Biochemist: How does a small binder cover a helical surface where greasy side chains lie among charged ones, without burying a charge unpaired? The target is a CopY family transcriptional regulator from the Parcubacteria group.

Its sequence is: MPKNNNAHSSLGTLEEEIMQIVWKEPIASVRLVFEKIKKKREIAYTTVMTIMSRLHAKGILRREQKDGGAYVYAPAQSKEKFLEQISERVIKNLIKNCGEIAVARFIDIVEAGNFKKSASWQKRLKKIK

The starting 63-residue minibinder is: PSPEEEAEGDFQELFDIYYSFYPPPEDASEEEKQNAFIDWLLEVHGDELPEEFKEVLKEAKNQ

Structure prediction before any mutation:
């Protein structure tokens, strides 16, 4: 089923692109991020600045004001920790629903994801009740 | 939606979330993508999962 509401996404496409850059840099200025994105697509400097400011306001980036008043940014959390954080709500929902479905149905769900599929799943089903 | 439908959507959403952060190599097989995702899920969220569900995921990797 397609997701039709941005409320389910932690980051938009450009926000994701910015974060992938910031997670690879020890300290990121708006200029640094802008220059890396500009190599890939047209974008305004002010657009990058506004988005990084919003990411800071959301607590996804932290920032410091360096000499001369310009901000430098760093991630508030590692990529691994951020991934854990945004997946946590989905995991809670999955666990809640797992209490209401049989393990055999979970096997079917895993297989529907094209994750596959073998005779050994059927053997495990017989052992799991 | 039914609990089964919600669980299916959540499982797919987790897969999509994981791979938005760690894009797979272009030559990764579906099995390799599945195994990496399952490893991550068990490593990070394994203690939260019911034991029966962990066993299903572990068995899926052994293929």
């Amino acid at each position: 089923m397609p997701k039709n509401n941005n409320a389910h996404s932690s980051l938009g496409t450009l926000e994701e692109e910015i974060m992938q850059i910031v997670w690879k840099e020890p300290i990121a200025s708006v200029r640094l991020v802008f220059e890396k994105i500009k190599k890939k697509r047209e974008i305004a400097y002010t657009t990058v600045m506004t988005i990084m400011s919003r990411l800071h306001a959301k607590g996804i980036l932290r920032r410091e004001q360096k000499d001369g008043g310009a901000y430098v940014y760093a991630p508030a959390q590692s990529k691994e920790k951020f991934l854990e954080q945004i997946s946590e709500r989905v995991i809670k929902n999955l666990i809640k629903n797992c209490g209401e479905i049989a393990v055999a149905r979970f096997i079917d769900i895993v297989e529907a994801g094209n994750f596959k599929k073998s005779a050994s799943w059927q053997k495990r089903l017989k052992k799991i009740k | 939606p039914s609990p089964e439908e919600e669980a299916e959507g959540d499982f797919q959403e987790l897969f999509d979330i994981y791979y938005s952060f760690y894009p797979p190599p272009e030559d990764a097989s579906e099995e390799e993508k599945q195994n990496a995702f399952i490893d991550w899920l068990l490593e990070v969220h394994g203690d939260e999962l019911p034991e029966e569900f962990k066993e299903v995921l572990k068995e899926a990797k052994n293929q």

Structural biologist: Largely through its two helices, whose substitutions we can judge against the best design so far. All structures and binding effects here are computed predictions, not laboratory measurements.

Biochemist: Before I order Leu49→Val with Phe53→Ile, does that hurt binding?

Structural biologist: Yes, predicted binding suffers. Both sit in the binder's second helix. Phe53 lies against target Cys98, Ile101, Val103 and Phe106, whereas isoleucine reaches only the last two. Position 49 grazes target Ile95 either way, so the lost ring is the likelier cause.

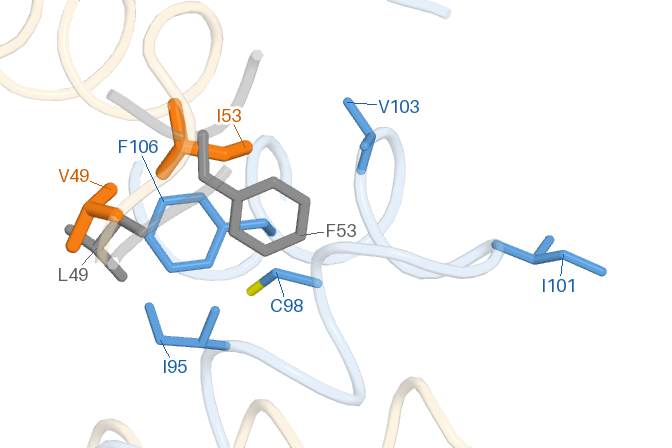
Phe53→Ile and Leu49→Val near target Ile95, Val103 and Phe106, with old side chains gray, new ones orange and target residues blue. Throughout, dashed lines are the polar contacts of just the one model drawn; the text goes by what most predictions agree on, which may be fewer bonds.

Biochemist: Should Phe15→His with Tyr22→Phe be considered a gain-of-binding candidate?

Structural biologist: No, it is predicted to lose binding. First-helix Phe15 touches target Phe115, and loop residue Tyr22 hydrogen-bonds to target Glu80. Histidine is more polar, and phenylalanine lacks tyrosine's hydroxyl. Either could matter, but the candidate has no reliable placement.

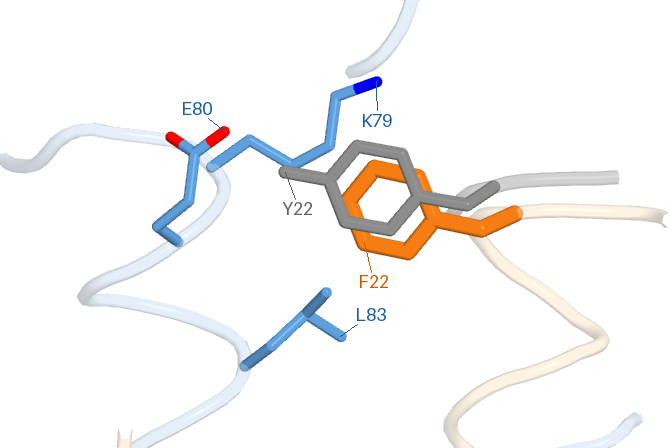
Tyr22→Phe beside target Lys79, Glu80 and Leu83.

Biochemist: Could Tyr22→Thr, Val44→Asn and Phe53→Leu give a tighter hold?

Structural biologist: No, the modelled hold is far looser, and the new contacts are uncertain. Threonine probably cannot span target Lys79, Glu80 and Leu83 as tyrosine does. Position 53 also loses its ring, and second-helix position 44 turns polar beside target Glu84.

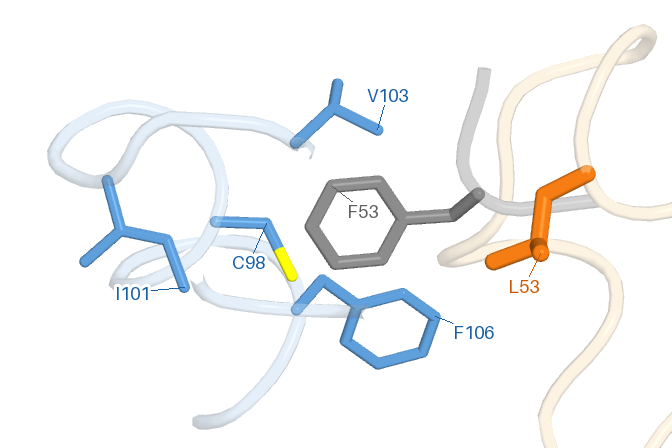
Phe53→Leu laid onto the earlier pose, near target Cys98, Ile101, Val103 and Phe106.

Biochemist: In which direction do Glu4→Tyr and Phe15→Leu push binding?

Structural biologist: Sharply downward, in the prediction. First-helix Glu4 rests against target Ile101 and Arg105, so tyrosine may forfeit a charge attraction. Phe15 again loses its phenyl ring, suggesting that it matters, though no dependable arrangement emerges.

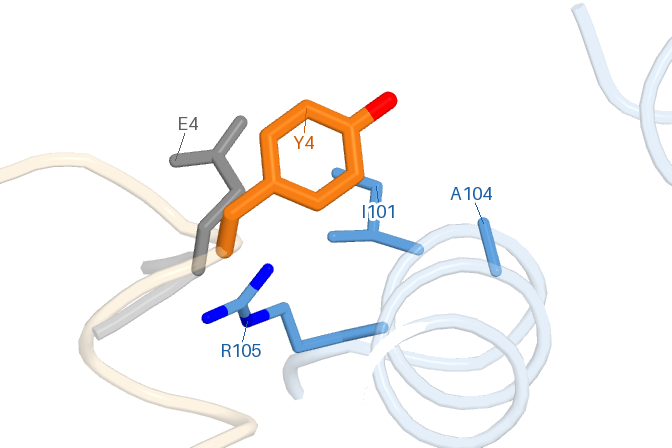
Glu4→Tyr near target Ile101, Ala104 and Arg105.

Biochemist: Can Glu13→Ser with Glu59→Trp be regarded as beneficial?

Structural biologist: No, it is predicted to be detrimental. First-helix Glu13 meets target Lys3 and Val90, while second-helix Glu59 skims target Arg124. Removing acids near basic residues may cost attraction, but where the bulky tryptophan settles is unclear.

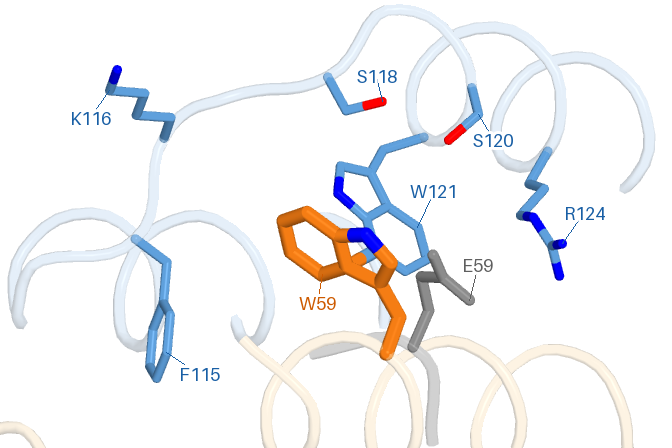
Glu59→Trp near target Phe115, Trp121 and Arg124.

Biochemist: Do Glu13→Asp and Leu14→Asn weaken or strengthen the association?

Structural biologist: They greatly weaken the computed association. First-helix Leu14 nestles against target Ser87, Val90 and Ile91, a mostly nonpolar patch that should suit an amide poorly. That is inference, since position 13 shortens too and the docking is uncertain.

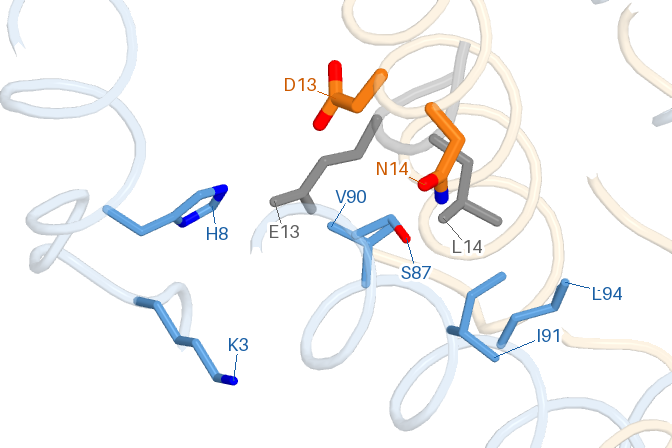
Leu14→Asn and Glu13→Asp near target Ser87, Val90 and Ile91.

Biochemist: Before Glu8→Asp with Phe11→Asn goes on my order sheet, does it hurt binding?

Structural biologist: Yes, predicted binding suffers badly. On the first helix, Phe11 covers target Phe106, Ile109, Val110 and Phe115, and Glu8 also touches that isoleucine. The candidate finds no convincing position, plausibly because small polar groups cannot cover this hydrophobic cluster.

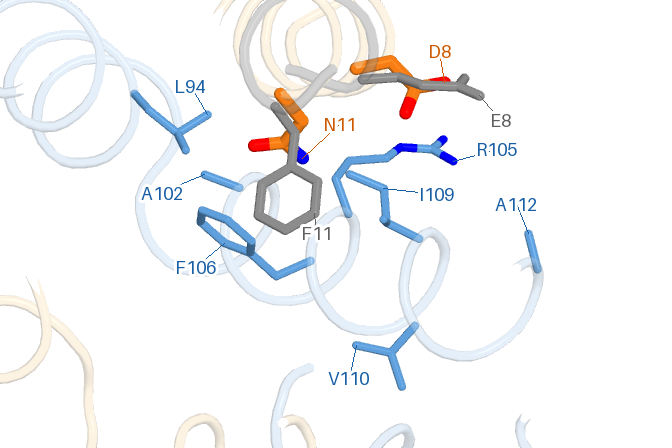
Phe11→Asn and Glu8→Asp near target Arg105, Phe106, Ile109 and Val110.

Biochemist: Does Phe21→Ala with Leu41→Ile count as a gain?

Structural biologist: No, a large loss is expected. Phe21, ending the first helix, contacts target Trp23, Lys79, Phe82, Leu83 and Ile86, whereas second-helix Leu41 hardly reaches target Ile91. A methyl probably leaves the ring's space unfilled, though the new geometry is unresolved.

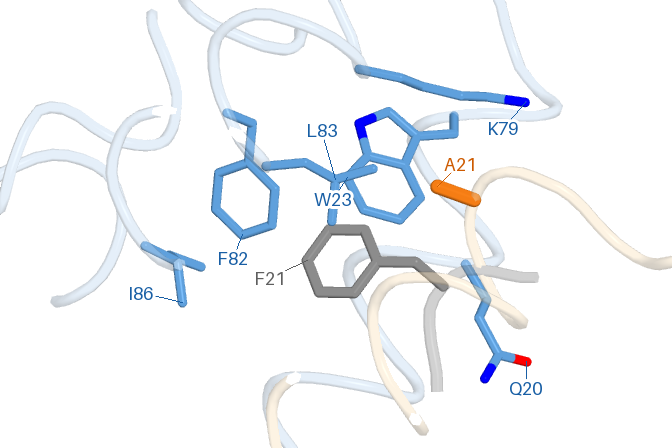
Phe21→Ala among target Trp23, Phe82, Leu83 and Ile86.

Biochemist: Could Glu48→Phe with Phe53→Leu tighten the hold?

Structural biologist: No, the predicted hold loosens. Second-helix position 48 trades glancing contacts with target Ile91 and Ile95 for packing against target Glu88. Leu53 keeps only target Phe106, which binder Leu57 now misses. Gains along the first helix apparently do not compensate.

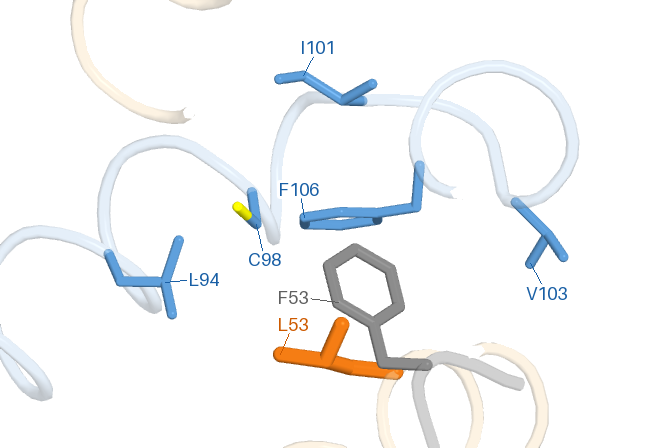
Phe53→Leu near target Cys98, Ile101, Val103 and Phe106.

Biochemist: Which way do Pro50→Leu and Lys54→Glu push binding?

Structural biologist: Upward, by prediction, making this the best design so far. Neither original second-helix residue makes steady contact. Now Leu50 meets target Trp121, Arg124 and Ile128, and Glu54 touches that isoleucine too. The binder shifts, gaining a salt bridge from Glu8 to target Arg105 and losing Glu6's hydrogen bond to target Asn97. Leucine offers hydrophobic reach and a backbone NH that proline lacks, but the two substitutions cannot be credited separately.

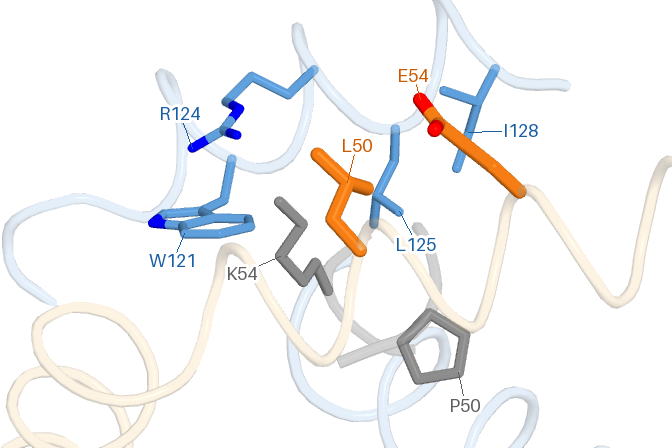
Pro50→Leu and Lys54→Glu near target Trp121, Arg124 and Ile128, with the old binder laid onto the new pose.

Biochemist: On that background, are Glu13→Asp, Trp40→Phe and Gly46→Asp beneficial?

Structural biologist: No, they are modelled as strongly detrimental, with no trustworthy placement. Glu13 hydrogen-bonds to target His8. On the second helix, Trp40 covers target Leu83 and Ser87, and Gly46 brushes target Trp121. A smaller ring may cover less, and aspartate may crowd the glycine's spot.

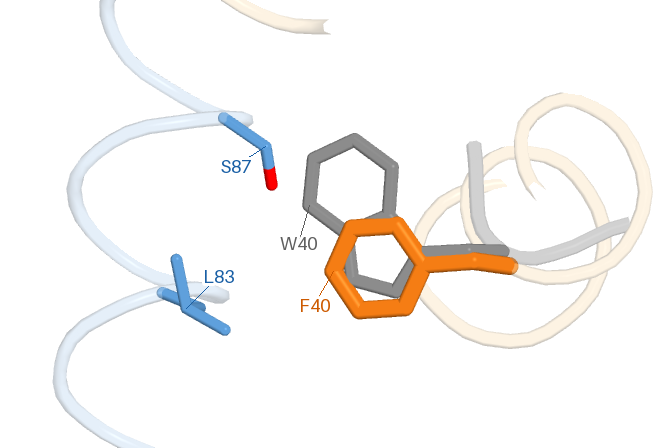
Trp40→Phe beside target Leu83 and Ser87.

Biochemist: Does Asp10→Phe with Phe53→Leu weaken or strengthen the association?

Structural biologist: It strengthens the predicted association, and both carry forward. First-helix Phe10 keeps the aspartate's contacts with target Val90 and Leu94 and adds target Asn93 and Cys98. Leu53 retains target Val103 and Ile128 but gives up target Phe106, Ile107 and Leu125, while binder Leu50 picks up that phenylalanine. Replacing a charge with a ring on a greasy surface plausibly drives the gain, though no candidate isolates it.

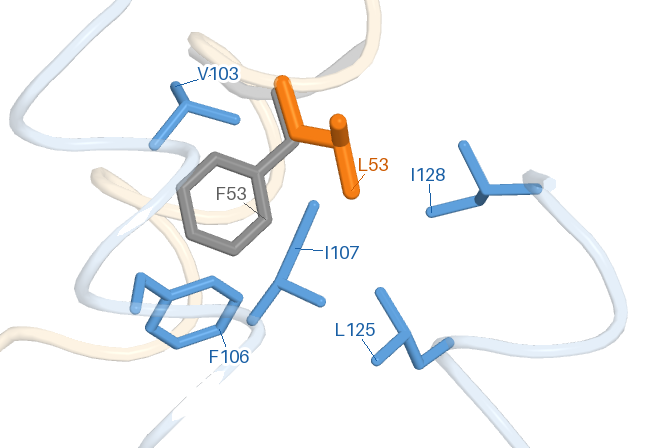
Phe53→Leu near target Val103, Phe106, Leu125 and Ile128.

Biochemist: If I order Val44→Gly with Leu57→Gln, does binding suffer?

Structural biologist: Yes, it is expected to. Glycine loses valine's contact with target Glu84 and may loosen the second helix. Further along, Gln57 only grazes target Ile128, where leucine sits snugly. Binder His45 also loses a hydrogen bond to target Glu88.

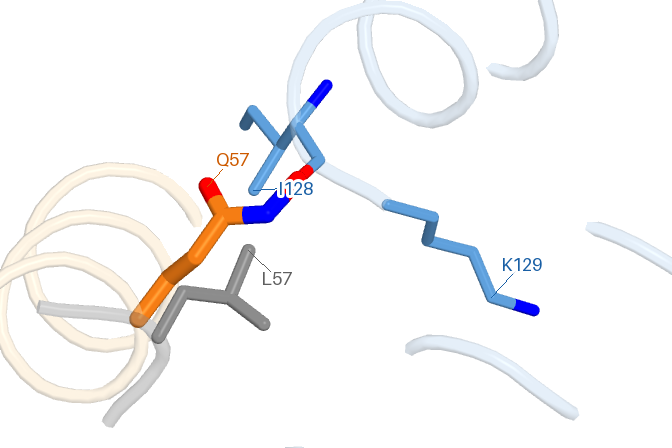
Leu57→Gln beside target Ile128 and Lys129.

Biochemist: Should Asn35→Asp, Glu48→Tyr and Leu53→Phe be considered a gain?

Structural biologist: No, predicted binding is about level, so they are not kept. Second-helix position 35 holds target Asn114 and Phe115 either way. Tyr48 removes a like charge near target Glu88 but sacrifices a salt bridge to target Lys92. Phe53 spreads over target Ile95, Ala102, Val103 and Phe106, yet hydrogen bonds disappear elsewhere, so the effects may cancel.

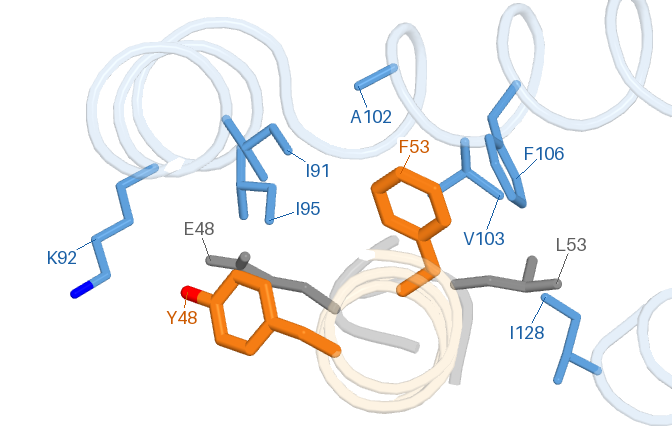
Leu53→Phe and Glu48→Tyr near target Ile91, Lys92, Ile95 and Phe106.

Biochemist: Could Glu6→Pro, Ile38→Val and Glu52→Gln give a tighter hold?

Structural biologist: No, the modelled hold stays similar, and none is retained. On the second helix, Val38 still meets target Ile109 and Phe115, and Gln52 still meets target Ile95 and Val103. Pro6 loses target Cys98 and binder Glu8 loses its salt bridge, perhaps offset by new first-helix packing.

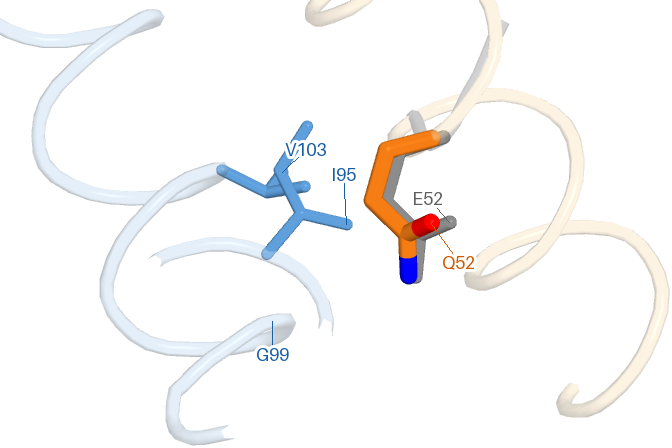
Glu52→Gln near target Ile95, Gly99 and Val103.

Biochemist: Where do Glu13→Asp and Glu31→Asp push binding?

Structural biologist: Nowhere much in the prediction, so the best design so far stands. Asp13 loses target His8 and scarcely reaches target Val90, while second-helix position 31 loses only a faint touch on target Asn114. This hints that the earlier losses involving Glu13→Asp owe more to its companions, although the background differs.

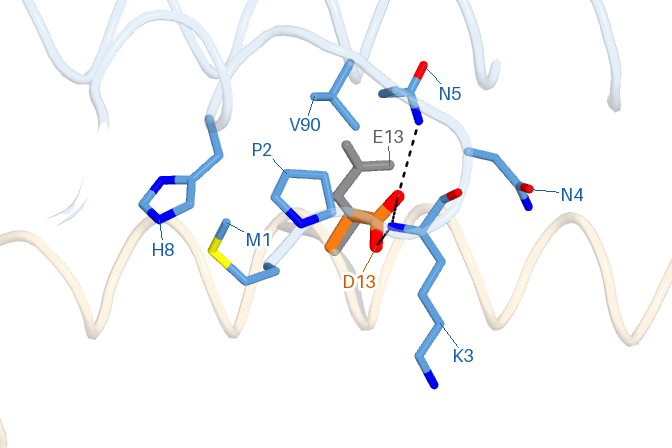
Glu13→Asp near target Lys3, His8 and Val90.

Biochemist: Can Asp39→Glu, Glu48→Tyr and Leu53→Phe be regarded as beneficial?

Structural biologist: Yes, they are predicted to help, and all carry forward. Tyr48 lies against target Ile91 and Lys92, and Phe53 again fills the patch around target Phe106. Binder Phe11 gains that residue too, and Leu42 gains target Val110. Second-helix Glu39 keeps target Phe115 but loses hydrogen bonds to the backbone of target Lys116 and Lys117. The contacts do not explain why this beats the similar candidate carrying Asn35→Asp.

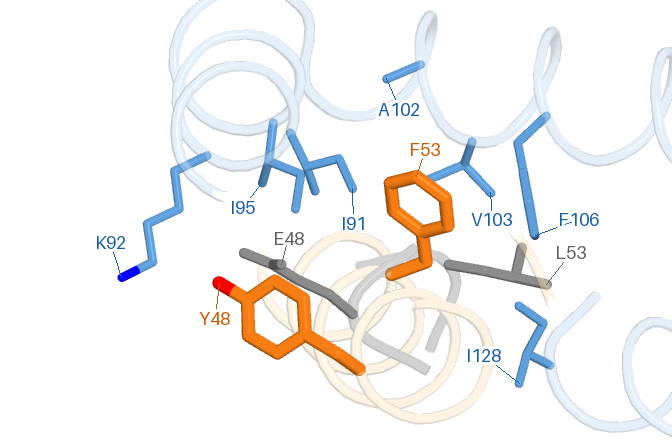
Leu53→Phe and Glu48→Tyr beside target Ile91, Lys92, Val103 and Phe106.

Biochemist: Do His45→Phe and Phe53→Leu weaken or strengthen the association?

Structural biologist: They weaken it, as modelled. Second-helix His45 hydrogen-bonds to target Ser87, which a phenyl ring cannot do. Leu53 keeps target Val103 and adds Ile107, but abandons target Ile95, Ala102 and Phe106. Either loss could contribute.

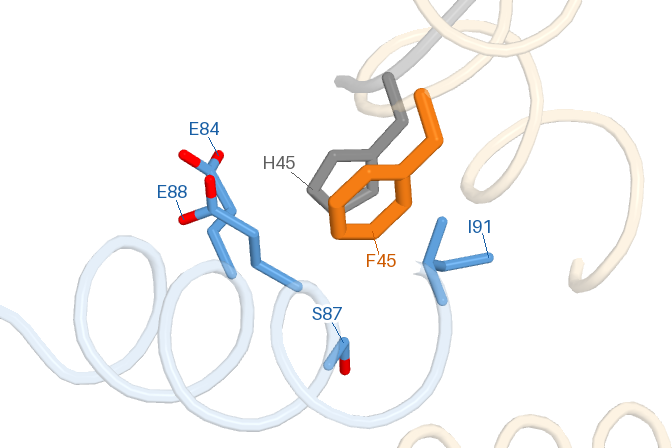
His45→Phe near target Glu84, Ser87, Glu88 and Ile91.

Biochemist: Which design is best overall?

Structural biologist: The one carrying Asp10→Phe, Asp39→Glu, Glu48→Tyr, Pro50→Leu and Lys54→Glu, with Phe53 restored. It is predicted to bind far better than the start, with a confidently modelled interface.

Its sequence is: PSPEEEAEGFFQELFDIYYSFYPPPEDASEEEKQNAFIEWLLEVHGDYLLEEFEEVLKEAKNQ

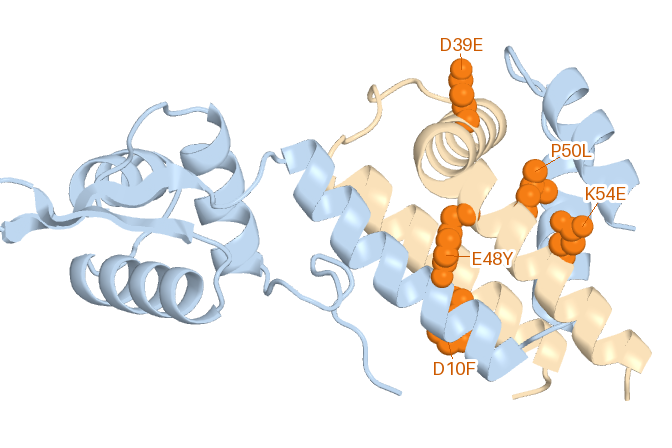
The whole final complex, with the target pale blue, the binder pale orange and side chains that differ from the start as orange spheres.

Biochemist: So what does this target want from a binder?

Structural biologist: The predictions favor broad hydrophobic coverage. On the first helix, that means rings at 10 and 11 around target Leu94, leucine at 14 against target Val90 and Ile91, and a ring at 21 beside target Trp23 and Phe82. On the second, they favor Trp40 over target Leu83, Leu50 against target Trp121 and Leu57 against target Ile128. Phenylalanine covers the most at 53, although leucine there appears in one improved candidate.

Polar groups fit where they have partners: binder Tyr22 with target Glu80, binder His45 with target Ser87, and binder Glu8 with target Arg105. Conservative changes at 31, 38 and 52 seem tolerated. Because the substitutions come in groups, each preference is an inference, but the predictions argue most clearly against shrinking the hydrophobic anchors at 11, 14 and 21 or making them polar.